Client: The target is a molluscan reverse transcriptase RNase H-like domain-containing protein.

Target sequence: MTKKGKPNRLEWSESAEHAFQSLKQALVKFPILKLPDIGQMFILQTDASNRGIGAVLLQHSGNEKLPVAYAGRKLKESEQNYATIEKECLAIIWAVSKFQRYLYGAEFLLETDHKPLIYLHQAKVNNARLMRWALSLQPYRFRLMSIKGKENVGADSLSRI

Starting minibinder: DDIVIPDMDEDQALSLLEKAERRFERYIELVKSGGDPEEIREALQQAKYYFRIVERWLEARNQ

The predicted pose of the binder on its target:
């Protein structure tokens, strides 16, 4: 709203242009979300950073994978001290729980590195926390697909918020 | 396009940019707090909606 006595035109300043371009770049990382189709297989992508975990739920539309939902959170102070591979395990078990309404009861595709789940199964015998995480995955049916450099922008971005 | 772009001056465009930023900030807050995925989706879609109106306005004026 222009004030009385000033030009109707507040200039589209260099600051406004910078804010616009900054927001544009941020929004490009998050394309328009597809409505979930309960009858179609879901794809779950996860990632972790030093400070957070992120996940993207997707489904195919033709030959494309389209995001359906996003989730993420900052790591708690205690979780920031976990080893990198433990943070990756946490991202998986947290994301599965967060998207339980879509993932429970039908097979889904988990797109992440194989190493976190291999580590989880090997290390749980000596770690009560990792055992509880492994048990939390048992009710779910999924196929693991290793994927790199593809579509990790969404989950990676969410882990770094 | 489904988006109707009203005839706007710079004050109105700046107001919409602020709305887009506030909805995007809300999206970030929800993600950082582990918020409900449906609320996260809505906040992001609203941010994109306001942003698109500003984008179309800028394209029209810059030709």
């Amino acid at each position: 709203m222009t004030k009385k006595g000033k030009p109707n035109r507040l200039e589209w300043s260099e600051s406004a242009e910078h804010a616009f371009q900054s927001l544009k770049q941020a929004l490009v990382k998050f394309p328009i979300l597809k409505l979930p189709d309960i009858g179609q297989m879901f794809i779950l992508q996860t990632d972790a950073s030093n400070r957070g975990i992120g996940a993207v739920l997707l489904q195919h539309s033709g030959n494309e994978k389209l995001p359906v939902a996003y989730a993420g959170r900052k790591l708690k102070e205690s979780e920031q001290n976990y080893a990198t591979i433990e943070k990756e395990c946490l991202a998986i078990i947290w994301a599965v729980s967060k998207f339980q309404r879509y993932l429970y009861g039908a097979e889904f595709l988990l797109e992440t590195d194989h190493k976190p789940l291999i580590y989880l199964h090997q290390a749980k015998v000596n770690n009560a926390r990792l055992m509880r995480w492994a048990l939390s995955l048992q009710p779910y049916r999924f196929r693991l697909m290793s994927i790199k450099g593809k579509e990790n922008v969404g989950a990676d971005s969410l882990s770094r918020i | 396009d489904d988006i109707v772009i009203p005839d706007m001056d710079e004050d109105q465009a700046l107001s919409l940019l602020e709305k887009a930023e506030r909805r995007f900030e809300r999206y970030i807050e929800l993600v950082k707090s582990g918020g409900d995925p449906e609320e996260i989706r809505e906040a992001l879609q609203q941010a994109k909606y306001y942003f698109r109106i500003v984008e179309r306005w800028l394209e029209a004026r810059n030709q």

Consultant: All structures and outcomes here are computed predictions, untested by experiment.

Client: Is the binder's p.Ile28Lys variant a weaker or stronger predicted partner for the target?

Consultant: Much stronger, it appears, so it becomes the running best. Both side chains, in the binder's first helix, rest against Ile161, the target's last residue. Lysine may suit the negative charge of a chain end, though no salt bridge appears there. Elsewhere, binder Phe24 gains target Phe30, and binder Arg41 gains hydrogen bonds to the backbone of target Leu33 and Lys34. Binder Asp36 loses its salt bridge to target Arg101.

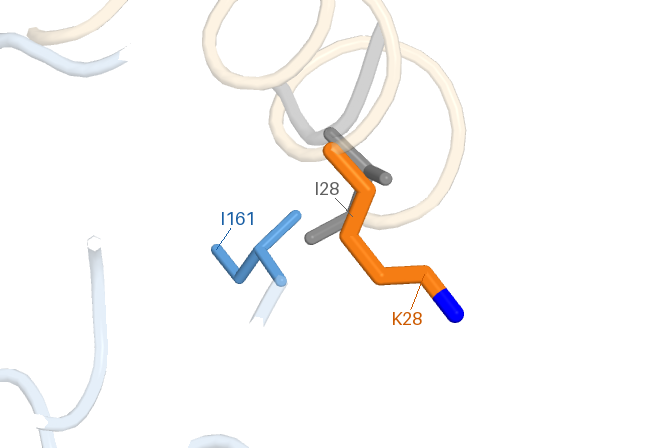
p.Ile28Lys beside target Ile161, with the old side chain gray, the new one orange and target residues blue. These views use one predicted model apiece and draw its polar contacts as dashes; the text follows the consensus of the predictions, so the two can differ.

Client: Is binding impaired by p.Gln45Val?

Consultant: Yes, severely, in the prediction. Gln45, in the binder's second helix, only grazes target Ile32 and Leu33, and valine makes no lasting contact. Nearby binder Arg41 loses its hydrogen bonds to the backbone of target Leu33, Lys34 and Val68, so the cost may be indirect.

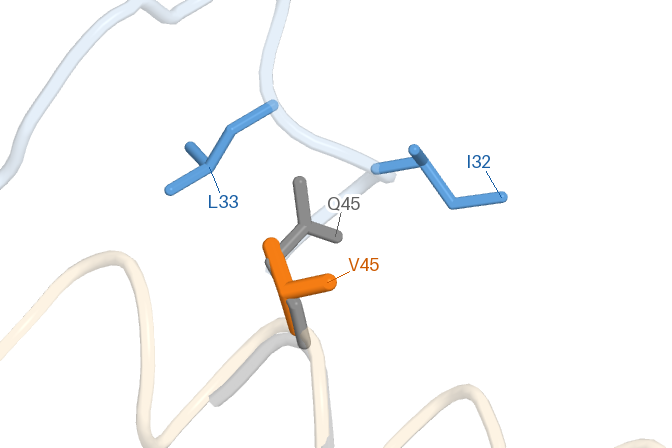
p.Gln45Val with target Ile32 and Leu33.

Client: Is p.Lys32Arg likely to strengthen binding?

Consultant: Yes, likely, and it joins the running best. Arginine keeps lysine's backbone hydrogen bond with target Lys74 and its packing against Lys74 and Ile161. It adds a hydrogen bond to Ile161's backbone, which plausibly outweighs having its positive charge close to that of Lys74.

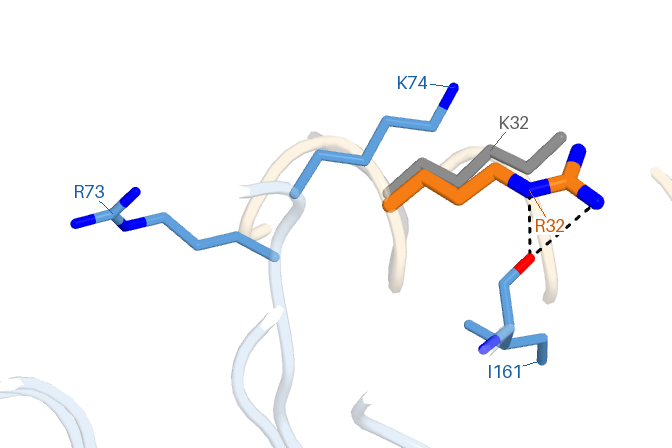
p.Lys32Arg with target Arg73, Lys74 and Ile161.

Client: Relative to the running best, would p.Gly34Glu, p.Arg41Glu, p.Lys48Gly and p.Phe51Met together be expected to raise or lower binding?

Consultant: Lower it sharply, most likely, and no reliable bound arrangement emerges. Gly34, in the loop between the binder's helices, had hydrogen-bonded through its backbone to target Gly72 and Lys98. Binder Arg41 and Lys48 had bonded to the target's backbone, and Phe51 had lain against target Phe20, Leu23, Lys24 and Leu27. Any of these changes could be responsible.

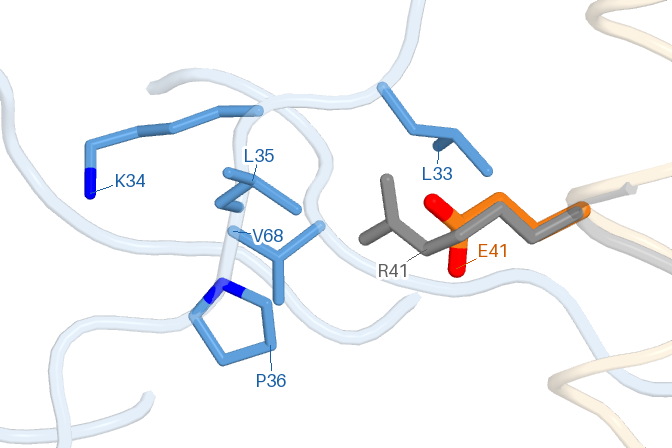
p.Arg41Glu, laid onto the earlier design's pose, with target Leu33, Lys34, Leu35, Pro36 and Val68.

Client: Would a design with p.Asp11Glu, p.Phe24Asn, p.Arg41Asn and p.Gln45Glu bind less well than the running best?

Consultant: Yes, far less well by prediction, and its placement on the target is uncertain. Binder Asp11 had bonded to target Leu10's backbone, and binder Phe24 had covered target Leu23, Ala26, Leu27 and Phe30. Small, polar asparagine seems a poor substitute for that ring or for Arg41's reach, but no change is tested separately.

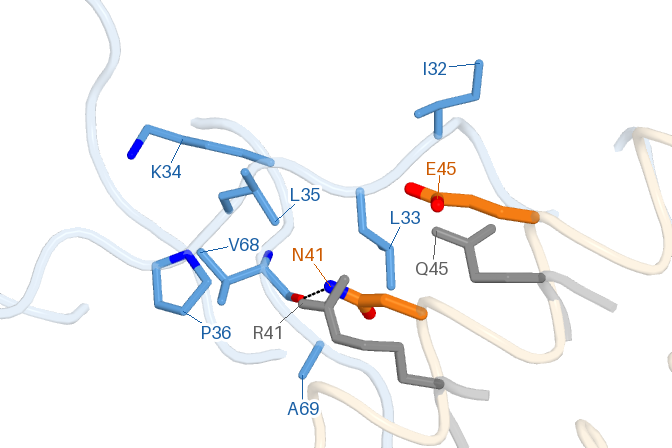
p.Arg41Asn and p.Gln45Glu with target Ile32, Leu33, Lys34, Leu35, Pro36, Val68 and Ala69.

Client: Is the combination of p.Asp2Glu, p.Val4Asp, p.Arg32Glu and p.Gln45Ala an upgrade?

Consultant: No, a large predicted downgrade. Binder positions 2 and 4 have no stable contact before or after, and Ala45 just brushes target Ile32. Glu32 gives up arginine's bonds to target Lys74 and Ile161 and only skims Gly72, Arg73 and Lys74. Binder Tyr27 also loses Ile161. That loosened grip is a plausible cause, though position 45 may contribute.

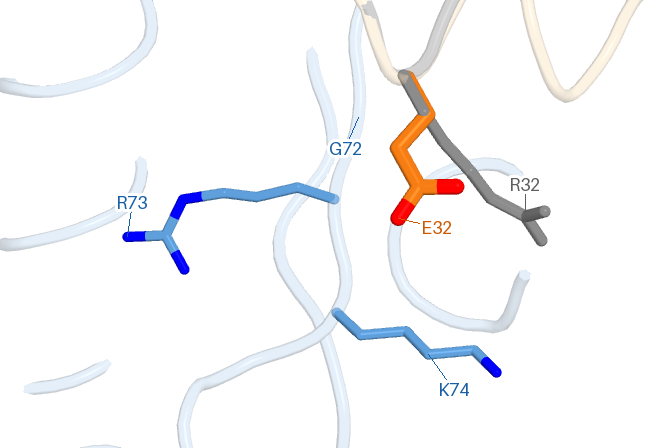
p.Arg32Glu, with the old binder laid onto the new pose, beside target Gly72, Arg73 and Lys74.

Client: Is the p.Gln45Arg variant a weaker or stronger partner?

Consultant: Much weaker, the prediction suggests. Arginine loses glutamine's light touch on target Ile32 and Leu33. Binder Lys48 gains packing on target Phe30, but binder Arg41 loses its bond to target Lys34's backbone. As with valine, disturbing Arg41 may matter, though the contacts hardly explain so large a drop.

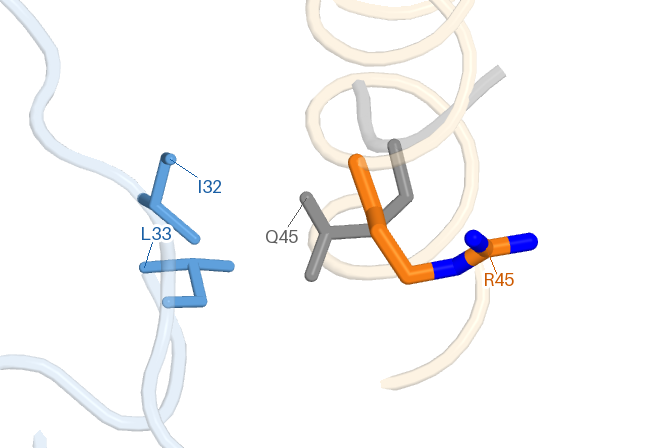
p.Gln45Arg with target Ile32 and Leu33.

Client: Is binding impaired by p.Tyr27Glu, p.Val31Arg, p.Leu44Phe and p.Phe51Tyr together?

Consultant: Yes, heavily, as modelled, leaving no trustworthy complex. Binder Tyr27 and Leu44 had both pressed against target Phe30 and Tyr70, and binder Val31 against target Gly72, Leu158 and Ile161. Putting charges or extra bulk into this largely nonpolar area could spoil the fit, as could a hydroxyl on binder Phe51. The blame cannot be divided.

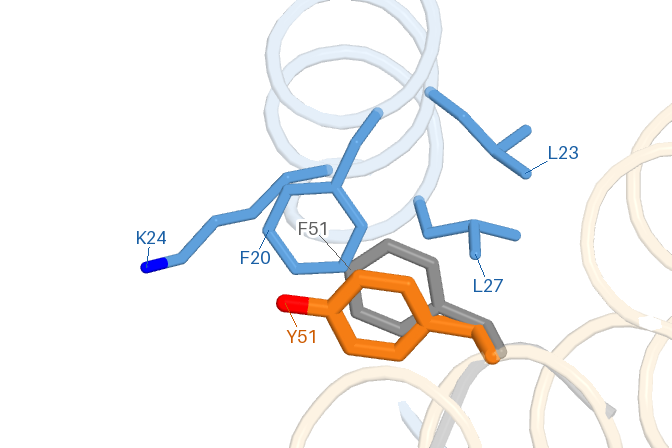
p.Phe51Tyr, laid onto the earlier design's pose, with target Phe20, Leu23, Lys24 and Leu27.

Client: Is p.Lys48Arg likely to strengthen binding?

Consultant: No, it is probably neutral, and the running best stands. Both long, positive side chains hydrogen-bond to the backbone of target Leu27 and Phe30 and lie against Leu27 and Ile32. Arginine drops a contact with target Pro31 but seems to do the same job.

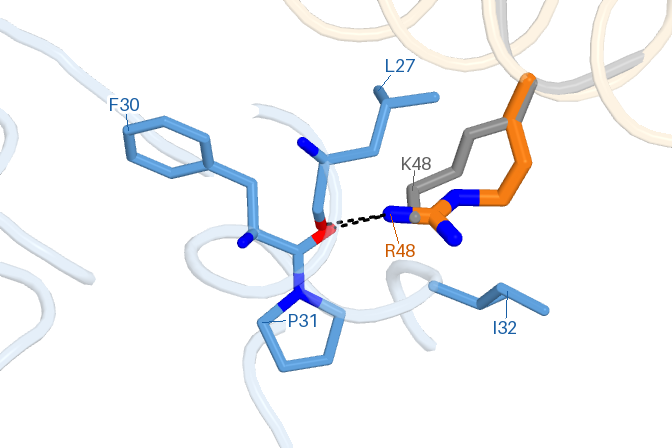
p.Lys48Arg with target Leu27, Phe30, Pro31 and Ile32.

Client: Would p.Phe51Leu be expected to raise or lower binding?

Consultant: Lower it greatly, most likely. Leucine still meets target Phe20, Leu23 and Lys24 but no longer reaches Leu27, and binder Lys48 loses target Ile32. This face of the target's helix appears to need the breadth of the ring as well as its hydrophobicity.

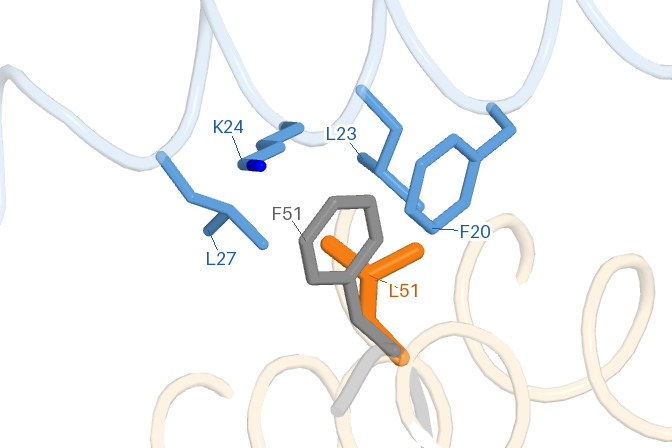
p.Phe51Leu with target Phe20, Leu23, Lys24 and Leu27.

Client: Would a design with p.Arg22Asp, p.Tyr27Phe, p.Gln45Asp and p.Lys48Arg bind less well than the running best?

Consultant: No, it is predicted to bind better, and all four carry forward. Binder position 22 still has no firm contact, Phe27 keeps tyrosine's contacts with target Phe30, Tyr70 and Ile161, and Asp45 grazes target Ile32. Binder Arg48 matches lysine's contacts and was neutral alone. The contacts do not explain the gain or single out a change, but position 45 evidently can do without glutamine.

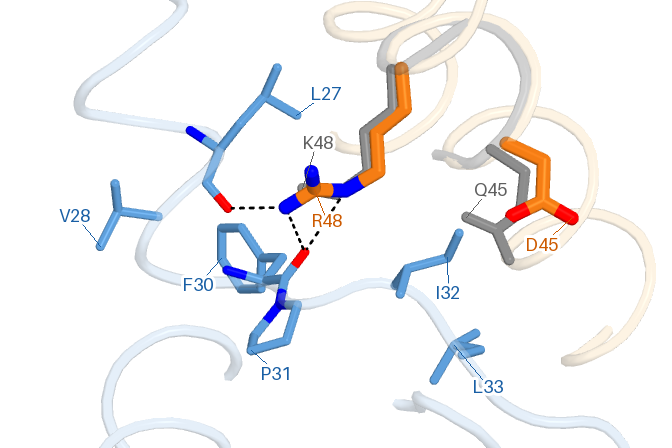
p.Lys48Arg and p.Gln45Asp with target Leu27, Val28, Phe30, Pro31, Ile32 and Leu33.

Client: Is p.Glu38Leu an upgrade?

Consultant: No, more of a predicted sidegrade, so it is not kept. Binder Glu38 forms a salt bridge with target Arg101 and a hydrogen bond with Tyr102, and leucine makes neither. Such polar pairs may add little when water competes for them.

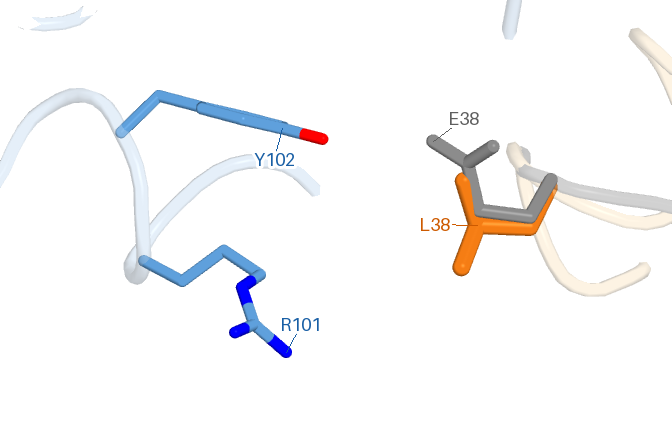
p.Glu38Leu with target Arg101 and Tyr102.

Client: Is the p.Leu14Trp variant a weaker or stronger partner?

Consultant: Apparently neither, in the prediction, so leucine stays. It touches target Ala16, while tryptophan also reaches Leu10 and Ala19, and binder Leu17 picks up Ala19 too. More contact at this end of the interface brings no evident benefit.

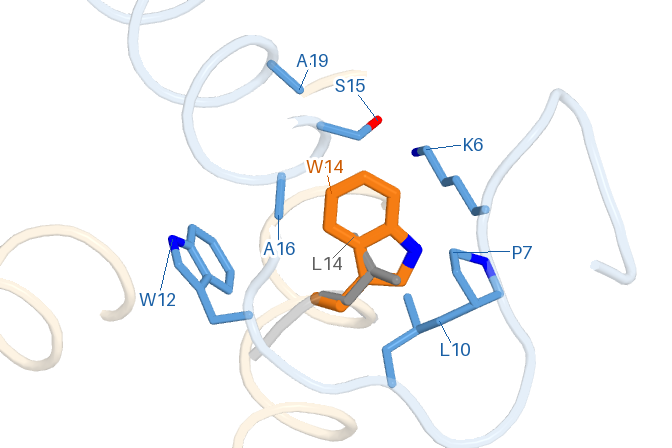
p.Leu14Trp with target Lys6, Pro7, Leu10, Trp12, Ser15, Ala16 and Ala19.

Client: Is binding impaired by p.Phe27Trp, p.Arg41Ser, p.Glu55Gln and p.Arg61Lys together?

Consultant: Yes, it is predicted to be impaired. Binder Trp27 trades target Tyr70 for Leu158, and binder Phe24 loses target Phe30. Short Ser41 gives up arginine's bonds to the backbone of target Lys34 and Val68. Binder position 55 still meets target Phe20, and position 61 still brushes Trp12. That makes positions 27 and 41 the likelier causes, though neither is isolated.

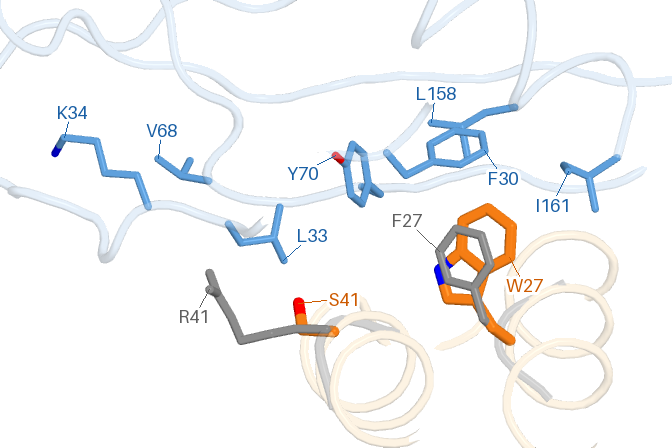
p.Phe27Trp and p.Arg41Ser with target Phe30, Leu33, Lys34, Val68, Tyr70, Leu158 and Ile161.

Client: Is p.Asp9Thr likely to strengthen binding?

Consultant: No, probably neutral, and it is left out. This loop position precedes the binder's first helix, and neither side chain holds a contact with the target.

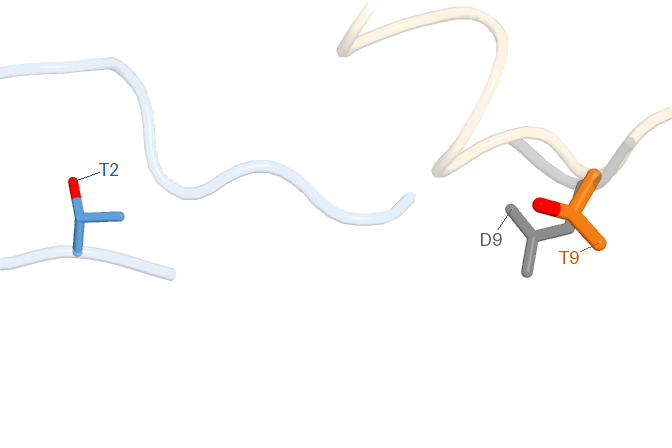
p.Asp9Thr with target Thr2.

Client: Would p.Glu55Gln alone be expected to raise or lower binding?

Consultant: Neither; it would likely leave binding unchanged, so glutamate remains. The two similarly shaped side chains both lean on target Phe20, suggesting the negative charge is dispensable. This change probably did not drive the earlier group's decline.

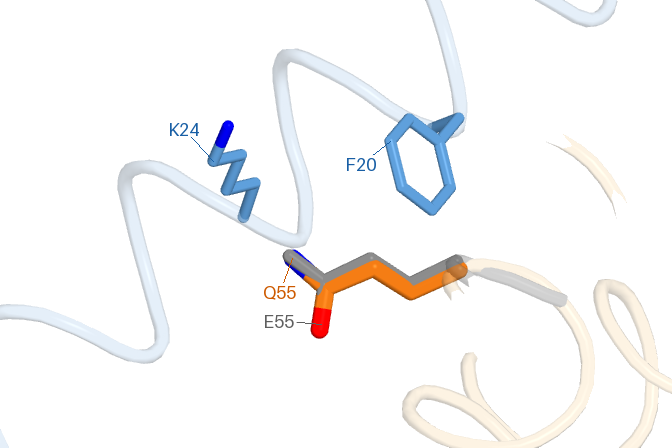
p.Glu55Gln with target Phe20 and Lys24.

Client: Would a design with p.Phe24Leu, p.Glu38Ser, p.Ile40Val and p.Glu55Arg bind less well than the running best?

Consultant: Yes, less well, as computed. Binder Leu24 keeps target Leu23 but loses Ala26, Leu27 and Phe30. Ser38 loses the polar contacts that seemed expendable earlier, and Val40 retains target Tyr70. Binder Arg55 still meets target Phe20 but brings a like charge near Lys24, while binder Leu17 gains target Ala16. The lost ring and charge repulsion are both plausible causes.

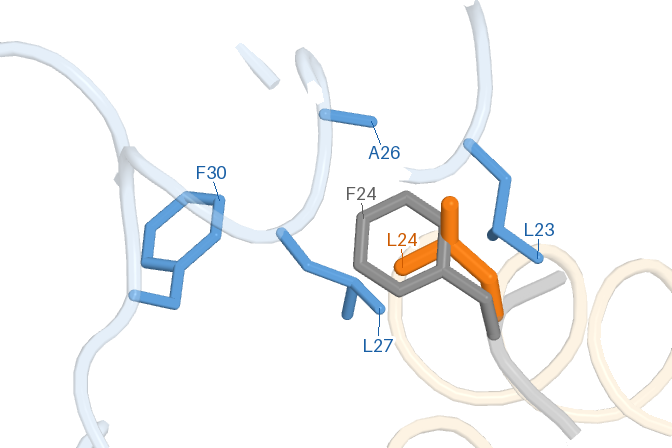
p.Phe24Leu with target Leu23, Ala26, Leu27 and Phe30.

Client: Which design is best overall?

Consultant: The one carrying p.Arg22Asp, p.Tyr27Phe, p.Ile28Lys, p.Lys32Arg, p.Gln45Asp and p.Lys48Arg. It has a confidently modelled interface and is predicted to bind far better than the start.

Its sequence: DDIVIPDMDEDQALSLLEKAEDRFERFKELVRSGGDPEEIREALDQARYYFRIVERWLEARNQ

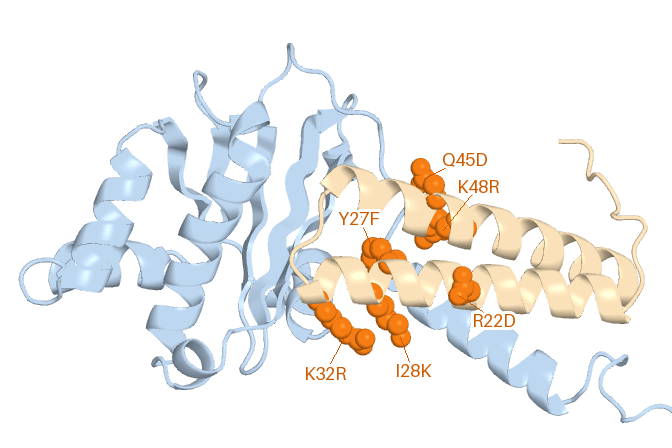
The whole final complex, target pale blue and binder pale orange, with side chains that differ from the start as orange spheres.

Client: What does this target want from a binder?

Consultant: The predictions favor broad nonpolar cover of the target from Trp12 through Phe30, and of Tyr70. Binder Phe51 has the clearest support, with Phe24 and Phe27 alongside, and Leu17, Leu44, Val54, Trp57 and Leu58 filling out the surface.

They also favor long, positive side chains at particular sites: binder Lys28 and Arg32 at target Ile161, and Arg41 and either lysine or arginine at 48 bonding to the target's backbone. Binder Val31 and Gly34 add backbone bonds to the strand carrying target Gly72 and Arg73. Binder positions 9, 14, 38 and 55 each tolerate a substitution.

The predictions argue against leucine at 51 and against valine or arginine at 45, where glutamine or aspartate fits. Less certainly, since these changes came in groups, they discourage shrinking Phe24, replacing Arg41, or putting charge at 27 or 31 or an acid at 32.